User: A binder at this site faces exposed aromatic and aliphatic side chains interspersed with arginines and glutamates. How can it cover the greasy patches without leaving nearby charges stranded? The target is small ribosomal subunit protein bS16 from Gammaproteobacteria, and the binder is an antibody Fv.

Target sequence: MVTIRLSRGGSKKNPFYQIVVADIRSKRDGRYIERLGFYNPTAKGGEIPLRIDRERADYWISQGAQPTDRAKQLLKQAASEAVAA

Starting Fv: VH: EVQLQESGPSLVKPSQTLSLTCSVTGDSIAYDEWSWIRKFPGNKLEYMGYINYDGDTWYHPSLKSRISITRDTSKNQYYLQLNSVTTEDTATYYCARGPLDYWGQGTSVTVSS VL: DIVLTQSPATLSVTPGDSVSLSCRASQSVFALLHWYQQKSHESPRLLIKYASTLASGIPSRFSGSGSGTDFTLSINSVETEDFGMYFCQQDLGNRATFGGGTKLEIK

Predicted starting complex, target first:
């Protein structure tokens, strides 16, 4: 069973998240299968706040990966921004 | 166009520190993973390690006591430092972007007296 | 560490032959296995990503297959520019390792 989830990095004041595919049995702090992108909630200026490899995300979802609620929101946001562009 | 370019000395004496720079154009090193790889005489490739977008590093266990990878995002450069080199560290050194889809041209480093 | 074992170490062929190169992983890497070509005095060039996806600009005579632990790179009708080294690489958990390589040489 695999999931798509956020993996927290950065500092407590400046969090930075990886968006990862992981086995549901894996500890959230270490091992993942594949990194799909990132989310920077404190992005400023020309910094990119969200980047997701949609082809790889779609592949894993097609194989039965279950996104967490937070990952779903970010996947939806990334899809909306790609259409607008 | 993403381009990576290694720079540094071509000759280093045993027990010294090897220092290399990778200059990146066409992409920002603040958002991805940036790697160092080396190729030994005899065509063997070794993945040395990476520095992530948040500054975290991972190093191959065989190098962990001697290697340091750092970056300067304002110059769009990242760096390899390898301490206490021996002749067995003679290799061509490459920098590469995270999915290893873009590689530098490589820089040949010889460790000899 | 995940060990990738490539075989054969050297493969001698005549242009026009079709060949297969093997890469075996010491544990499952799912489909997170990539293939590179390296010619003398050049940087490695990505051929196949994710076991079977042809990289941009790579001729269709190259193909990849496999998942888990056993992977194959196939070249249908080898051309003279194809001679050189071929490496497999896995990046499970973003901790890459390379295989020992296969040298493809003219017979």
């Amino acid at each position: 069973m695999v999931t798509i989830r956020l993996s927290r990095g950065g500092s407590k004041k400046n969090p930075f998240y990886q968006i990862v595919v992981a086995d549901i049995r894996s500890k959230r702090d270490g091992r993942y299968i594949e990194r799909l992108g990132f989310y920077n909630p404190t992005a400023k200026g020309g910094e990119i706040p969200l980047r997701i490899d949609r082809e790889r995300a779609d592949y894993w979802i097609s194989q039965g990966a279950q996104p967490t609620d937070r990952a779903k929101q970010l996947l939806k946001q990334a899809a909306s921004e790609a259409v607008a562009a | 166009e993403v381009q990576l370019q290694e720079s540094g000395p071509s000759l280093v004496k045993p027990s010294q520190t090897l220092s290399l720079t990778c200059s990146v154009t066409g992409d920002s090193i603040a958002y991805d993973e940036w790697s160092w790889i080396r190729k030994f005489p005899g065509n063997k490739l070794e993945y040395m390690g990476y520095i992530n977008y948040d500054g975290d590093t991972w190093y191959h266990p065989s190098l962990k006591s001697r290697i340091s990878i750092t970056r300067d995002t304002s110059k769009n450069q990242y760096y390899l430092q390898l301490n206490s080199v021996t002749t067995e560290d003679t290799a061509t050194y490459y920098c590469a972007r995270g999915p290893l889809d873009y590689w530098g041209q490589g820089t040949s480093v010889t460790v000899s007296s | 560490d995940i060990v990738l074992t490539q075989s054969p170490a050297t493969l001698s062929v005549t242009p026009g032959d079709s060949v297969s190169l093997s890469c075996r992983a010491s544990q499952s890497v799912f489909a997170l296995l990539h293939w590179y070509q390296q010619k003398s005095h050049e940087s490695p060039r990505l051929l196949i990503k994710y076991a079977s996806t042809l990289a941009s600009g790579i001729p269709s005579r190259f193909s990849g297959s496999g998942s888990g632990t056993d992977f194959t790179l196939s070249i249908n009708s080898v051309e003279t520019e194809d001679f050189g080294m071929y490496f497999c690489q896995q990046d499970l958990g973003n901790r890459a390792t390379f295989g020992g390589g296969t040298k493809l040489e003219i017979k």

Advisor: It needs shapes that fit those patches, plus polar partners for any charges it shields from water. All structures and binding outcomes here are computed, not measured. Numbering is sequential along each chain, with HC marking heavy-chain residues and LC light-chain residues; the rest belong to the target. Each mutant is made from the running best and compared with it, beginning with the starting design.

User: What does HC N52Y/LC Y50E do?

Advisor: It is predicted to destabilize the complex greatly. In the starting design, HC N52 in CDR-H2 grazes target Q18, and LC Y50 in CDR-L2 rests against R56. The mutant has no reliable placement, so its contacts are unknown. Glutamate could in principle pair with arginine, but it gives up a broad ring surface, while the new tyrosine may crowd its neighbours.

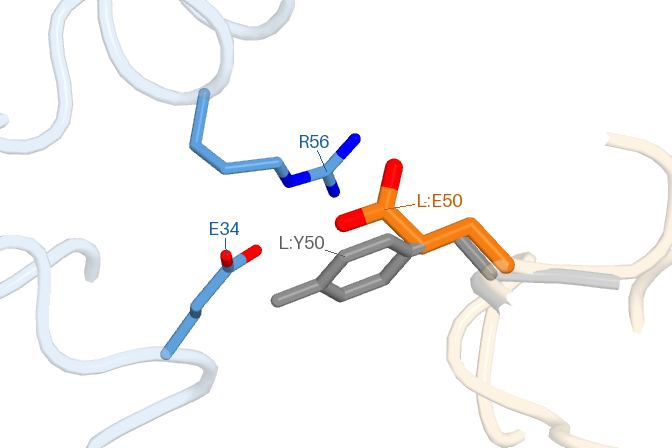
LC Y50E is overlaid on the earlier pose near target E34 and R56, with the old side chain gray, the new one orange and target residues blue. Throughout, dashed lines are the polar contacts of just the one model drawn; the text follows the consensus of the predictions, so the two can differ.

User: And HC Y53W/LC F30L?

Advisor: A large destabilization is predicted. HC Y53 in CDR-H2 lies against target F16, Q18 and R35 and hydrogen-bonds to Q18, while LC F30 in CDR-L1 covers I33 and W60. The mutant's position is uncertain. Tryptophan may be too bulky, or leucine may cover the hydrophobic patch less well than a ring.

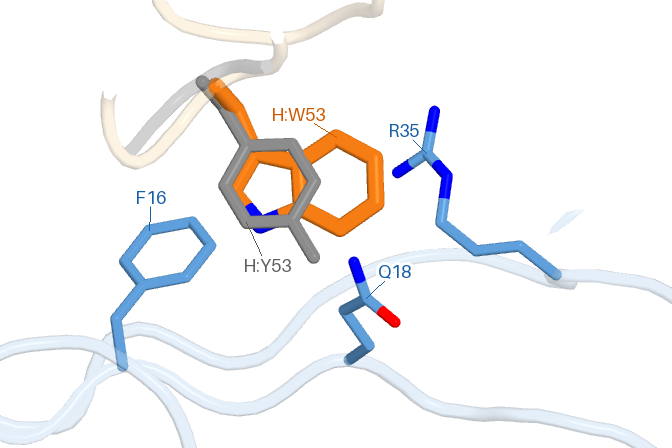
HC Y53W is overlaid on the earlier pose beside target F16, Q18 and R35.

User: How does HC Y31V/LC R95Y fare?

Advisor: The pair is predicted to destabilize the complex severely. HC Y31 in CDR-H1 contacts target F38, E47 and I48 and hydrogen-bonds to the I48 backbone. Valine has neither its reach nor its hydroxyl. Replacing LC R95 in CDR-L3 removes a positive charge near target R31, which sounds helpful, but no dependable binding geometry emerges to show any benefit.

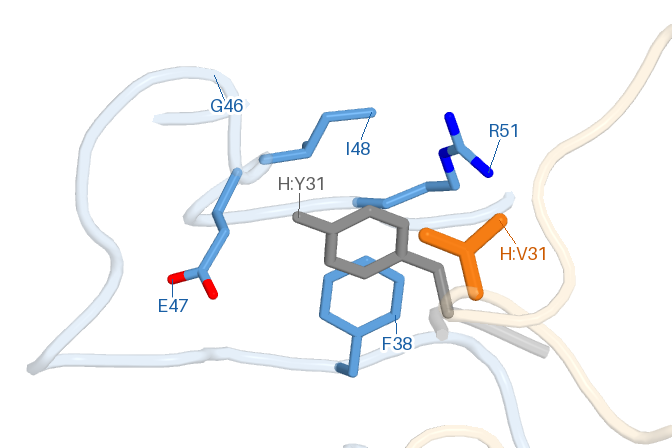
HC Y31V is superimposed on the earlier pose among target F38, G46, E47, I48 and R51.

User: What about LC N94Y alone?

Advisor: This single replacement is predicted to be strongly destabilizing. LC N94 in CDR-L3 sits against target Y32. With tyrosine there, the Fv has no clear placement, which suggests that the spot suits a compact polar side chain better than another ring.

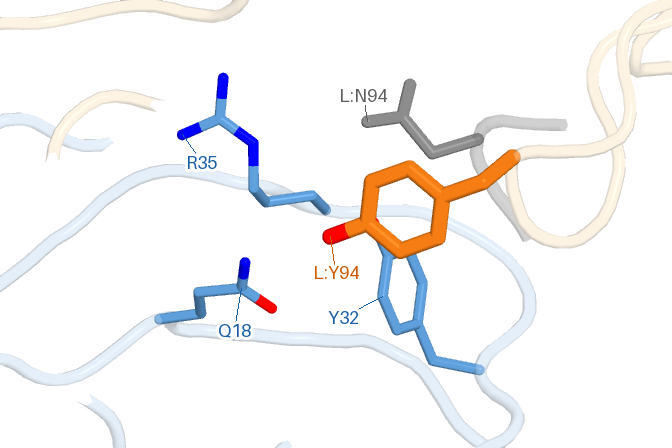
LC N94Y is overlaid on the earlier pose near target Q18, Y32 and R35.

User: What happens with LC F30N/L32Y?

Advisor: Predicted stability falls sharply. These CDR-L1 residues both touch target I33, with LC F30 also reaching W60 and LC L32 reaching E34. The new contacts cannot be assigned. Asparagine is a poor chemical match for a greasy patch, and tyrosine may not fit the leucine's space.

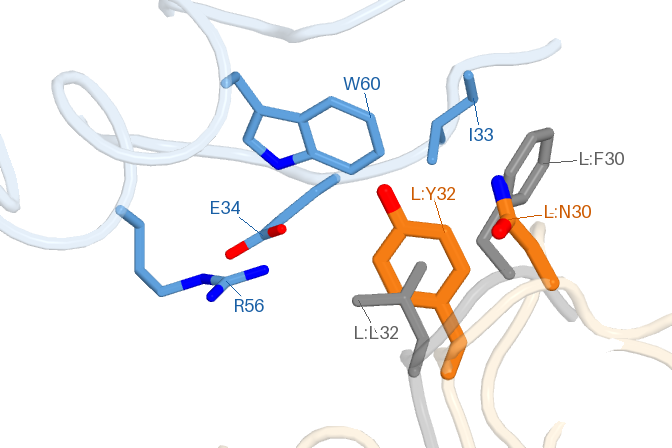
LC F30N/L32Y is superimposed on the earlier pose beside target I33, E34, R56 and W60.

User: And HC Y53L/LC G93D?

Advisor: It is predicted to destabilize the complex, and its pose is unreliable. Leucine cannot make the hydrogen bond from HC Y53 to target Q18. LC G93 in CDR-L3 forms a main-chain hydrogen bond with target I33, and adding a side chain could disturb that close approach. Either replacement could be responsible.

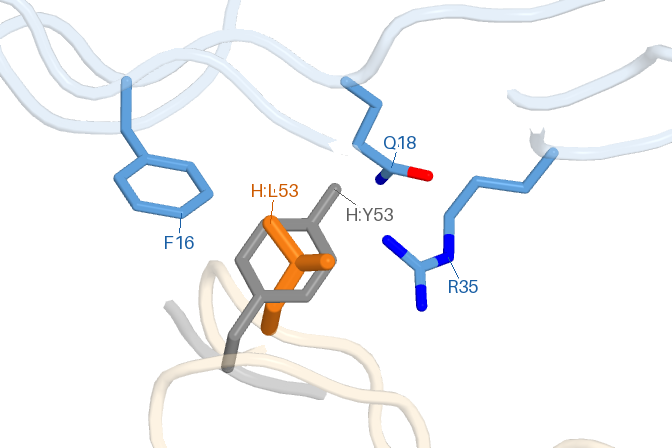
HC Y53L is shown with target F16, Q18 and R35.

User: What comes of LC L92I/R95L?

Advisor: The prediction is a large loss of stability. LC L92 in CDR-L3 leans on target I33, and isoleucine, branching closer to the backbone, may fit differently. No trustworthy pose remains to test that idea. Once again, a mutant that removes the positive charge near target R31 fares poorly overall.

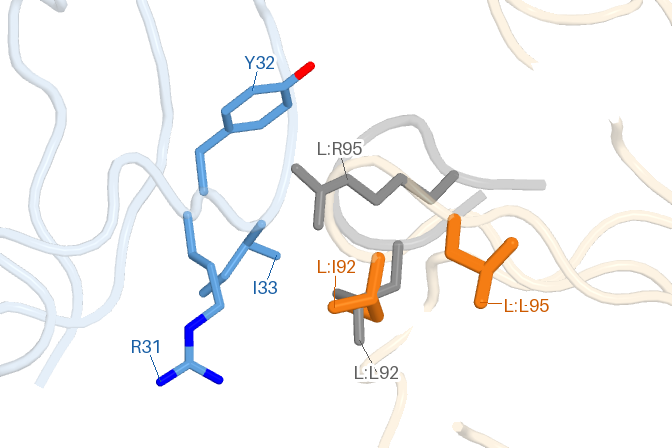
LC L92I/R95L is shown with target R31, Y32 and I33.

User: How about HC Y53F/LC L92F?

Advisor: Together they are predicted to destabilize the complex. HC F53 keeps a ring but lacks the hydroxyl for bonding to target Q18, while LC F92 puts more bulk where leucine meets I33. With the docking unresolved, neither explanation can be singled out.

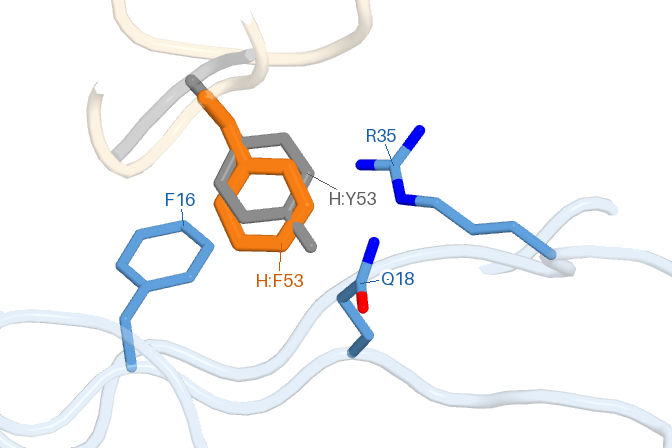
HC Y53F appears beside target F16, Q18 and R35.

User: And HC Y53W/LC L32F?

Advisor: The complex is predicted to be far less stable, with no well-defined arrangement. Both replacements enlarge residues already touching the target, HC Y53 at F16, Q18 and R35, and LC L32 at I33 and E34. Crowding is plausible at either position.

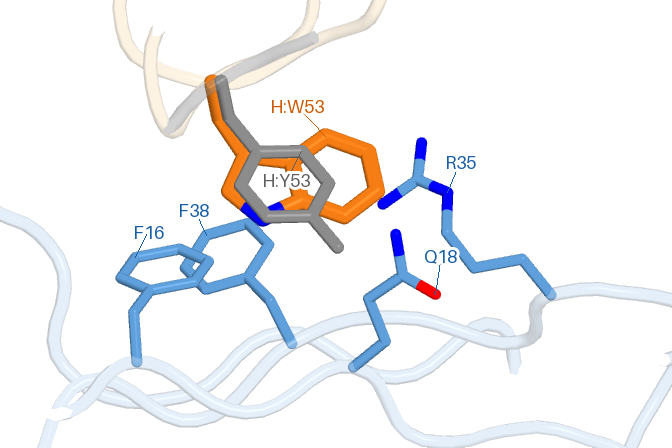
HC Y53W is overlaid on the earlier pose near target F16, Q18, R35 and F38.

User: What does HC A30R/Y53L do?

Advisor: It is predicted to stabilize the complex and becomes the running best, carrying both replacements forward. HC A30 in CDR-H1 has no lasting target contact, whereas arginine reaches E47 and forms a salt bridge. HC L53 gives up the Q18 and R35 contacts but nestles against F16 and F38, a good nonpolar match. The new charge pair may drive the gain, though it is not isolated. Leucine is evidently tolerated here, which casts suspicion on LC G93D in the earlier pairing.

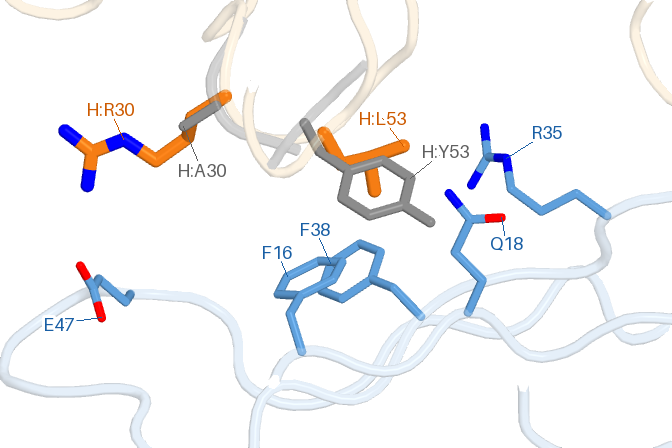
HC A30R/Y53L is shown with target F16, Q18, R35, F38 and E47.

User: What about HC R30N/LC L32V?

Advisor: A steep drop in stability is predicted, and the pose becomes uncertain. Neutral asparagine cannot keep the salt bridge to target E47, and valine may be too short to reach I33 and E34 as LC L32 does. Mutants with either larger or smaller residues at LC 32 fare badly, though always alongside another replacement.

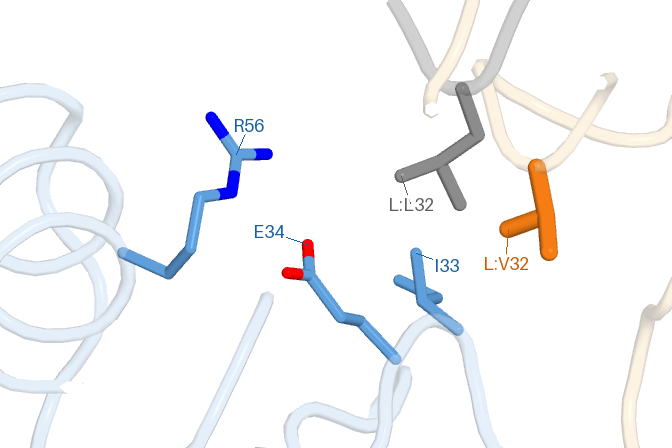
LC L32V is shown with target I33, E34 and R56.

User: And LC G93T alone?

Advisor: Threonine is predicted to destabilize the complex greatly, leaving no credible pose. LC G93 bonds to the target backbone at I33. That probably depends on glycine's small size or its freedom to adopt backbone angles that other residues resist.

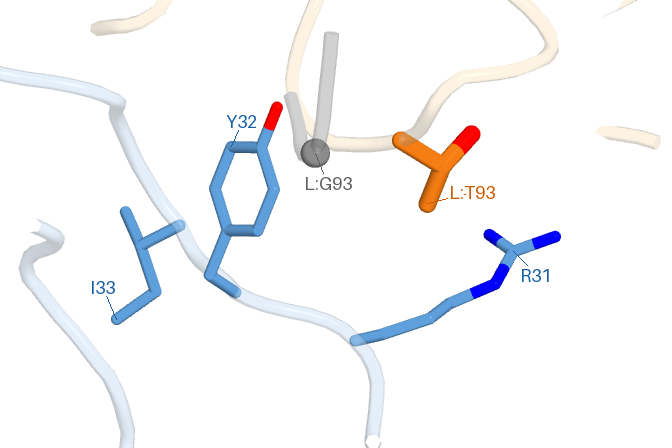
LC G93T is superimposed on the earlier pose beside target R31, Y32 and I33.

User: How does HC P99K fare?

Advisor: Lysine is predicted to stabilize the complex, and this mutant becomes the running best. HC P99 in CDR-H3 makes no persistent contact, and lysine only brushes target D53, too little to explain the gain. A positive charge near acidic residues could help, as could releasing proline's constraint on the loop.

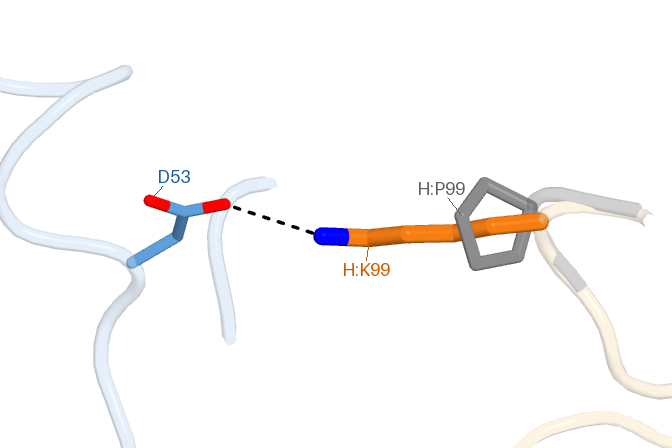
HC P99K is shown with target D53.

User: What happens with HC Y31K/L53T?

Advisor: This mutant is predicted to destabilize the complex. HC K31 keeps the tyrosine's contact with target I48 and its main-chain hydrogen bond to R51, but loses the hydrogen bond to the I48 backbone. HC T53 still touches F16 and F38, though threonine offers less nonpolar surface than leucine. Either difference may contribute.

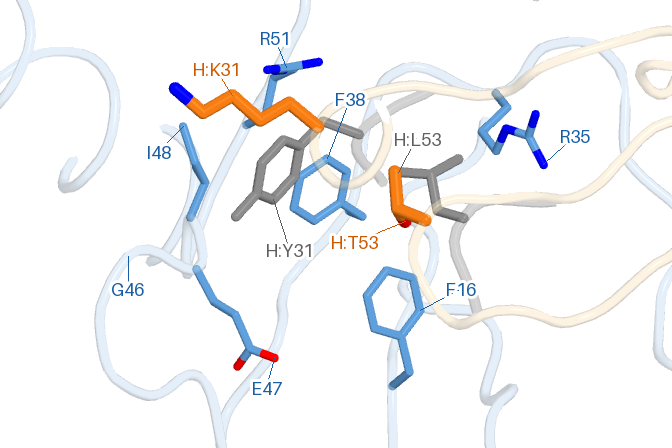
HC Y31K/L53T is shown among target F16, R35, F38, G46, E47, I48 and R51.

User: And HC D54G/LC G93E?

Advisor: Destabilization is predicted. HC D54 in CDR-H2 touches target F16 and hydrogen-bonds to the G10 backbone, whereas glycine merely skims G10. LC E93 gains contact and a salt bridge with R31, but the main-chain hydrogen bonds that LC G93 makes to target Y32 and I33 disappear. The new charge pair apparently cannot repay the combined losses.

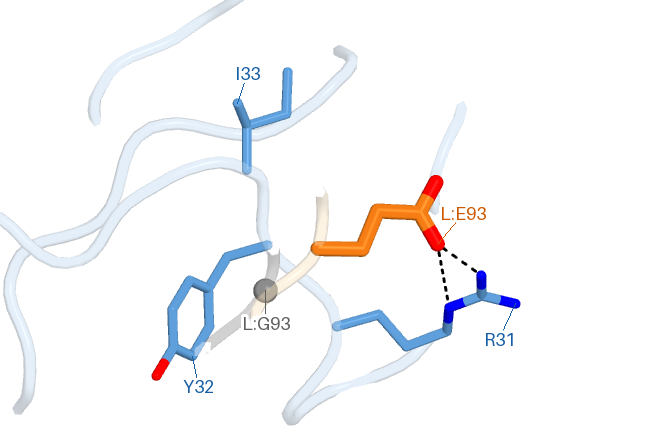
LC G93E appears with target R31, Y32 and I33.

User: What does HC L53Y/D54Y do?

Advisor: The pair is predicted to stabilize the complex and is kept as the running best. The restored HC Y53 retains leucine's contacts with target F16 and F38, adds Q18 and R35, and hydrogen-bonds to R35. HC Y54 gives up the aspartate's hydrogen bond but lies across G9, G10 and F16, where the glycines plausibly leave room for a flat ring. Elsewhere, LC N94 gains a hydrogen bond to target Y32. Broader coverage probably helps, though the two tyrosines cannot be credited separately.

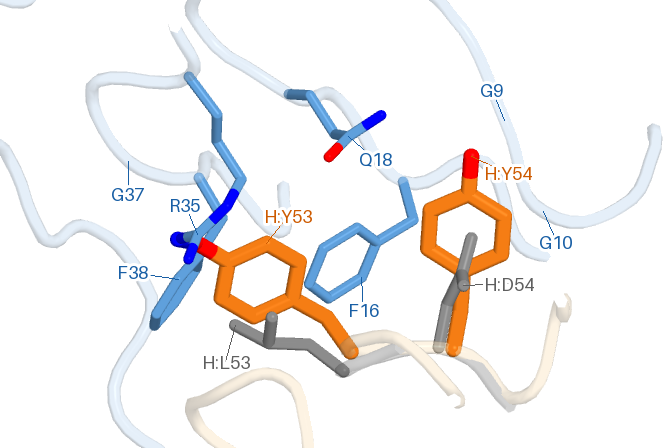
HC L53Y/D54Y is shown with target G9, G10, F16, Q18, R35, G37 and F38.

User: Which design is best overall?

Advisor: That last mutant, which amounts to HC A30R/D54Y/P99K relative to the start. It is predicted to form a far more stable complex, and its interface is modelled with confidence. In it, HC K99 forms a salt bridge with target E34.

Final Fv: VH: EVQLQESGPSLVKPSQTLSLTCSVTGDSIRYDEWSWIRKFPGNKLEYMGYINYYGDTWYHPSLKSRISITRDTSKNQYYLQLNSVTTEDTATYYCARGKLDYWGQGTSVTVSS VL: DIVLTQSPATLSVTPGDSVSLSCRASQSVFALLHWYQQKSHESPRLLIKYASTLASGIPSRFSGSGSGTDFTLSINSVETEDFGMYFCQQDLGNRATFGGGTKLEIK

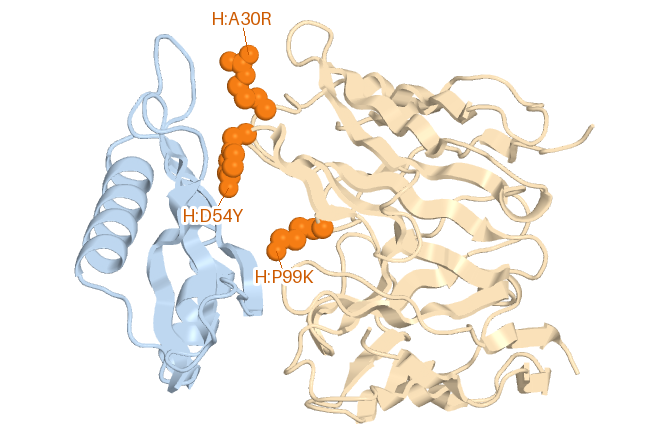
The whole final complex shows the target in pale blue and the binder in pale orange, with side chains that differ from the start as orange spheres.

User: So what does this target want from a binder?

Advisor: The predictions favor tyrosines at HC 31, 53 and 54, covering target F16, F38, I48 and the neighbouring glycines, with hydrogen bonds to the I48 backbone and R35. Leucine is also workable at HC 53. Complementary charges surround these rings: HC R30 pairs with target E47, HC K99 with E34, and HC D32 and E33 with R35, although those two acidic residues are never varied.

On the light chain, the predictions favor keeping LC F30, L32 and L92 around target I33, LC Y50 against R56, glycine at LC 93 for backbone pairing, and a compact asparagine at LC 94. The clearest things to avoid are threonine at LC 93 and tyrosine at LC 94, each strongly destabilizing alone in the predictions. Paired replacements also caution against other side chains at LC 93, tryptophan at HC 53, losing the HC Y31 ring, and reshaping the hydrophobic cluster around target I33.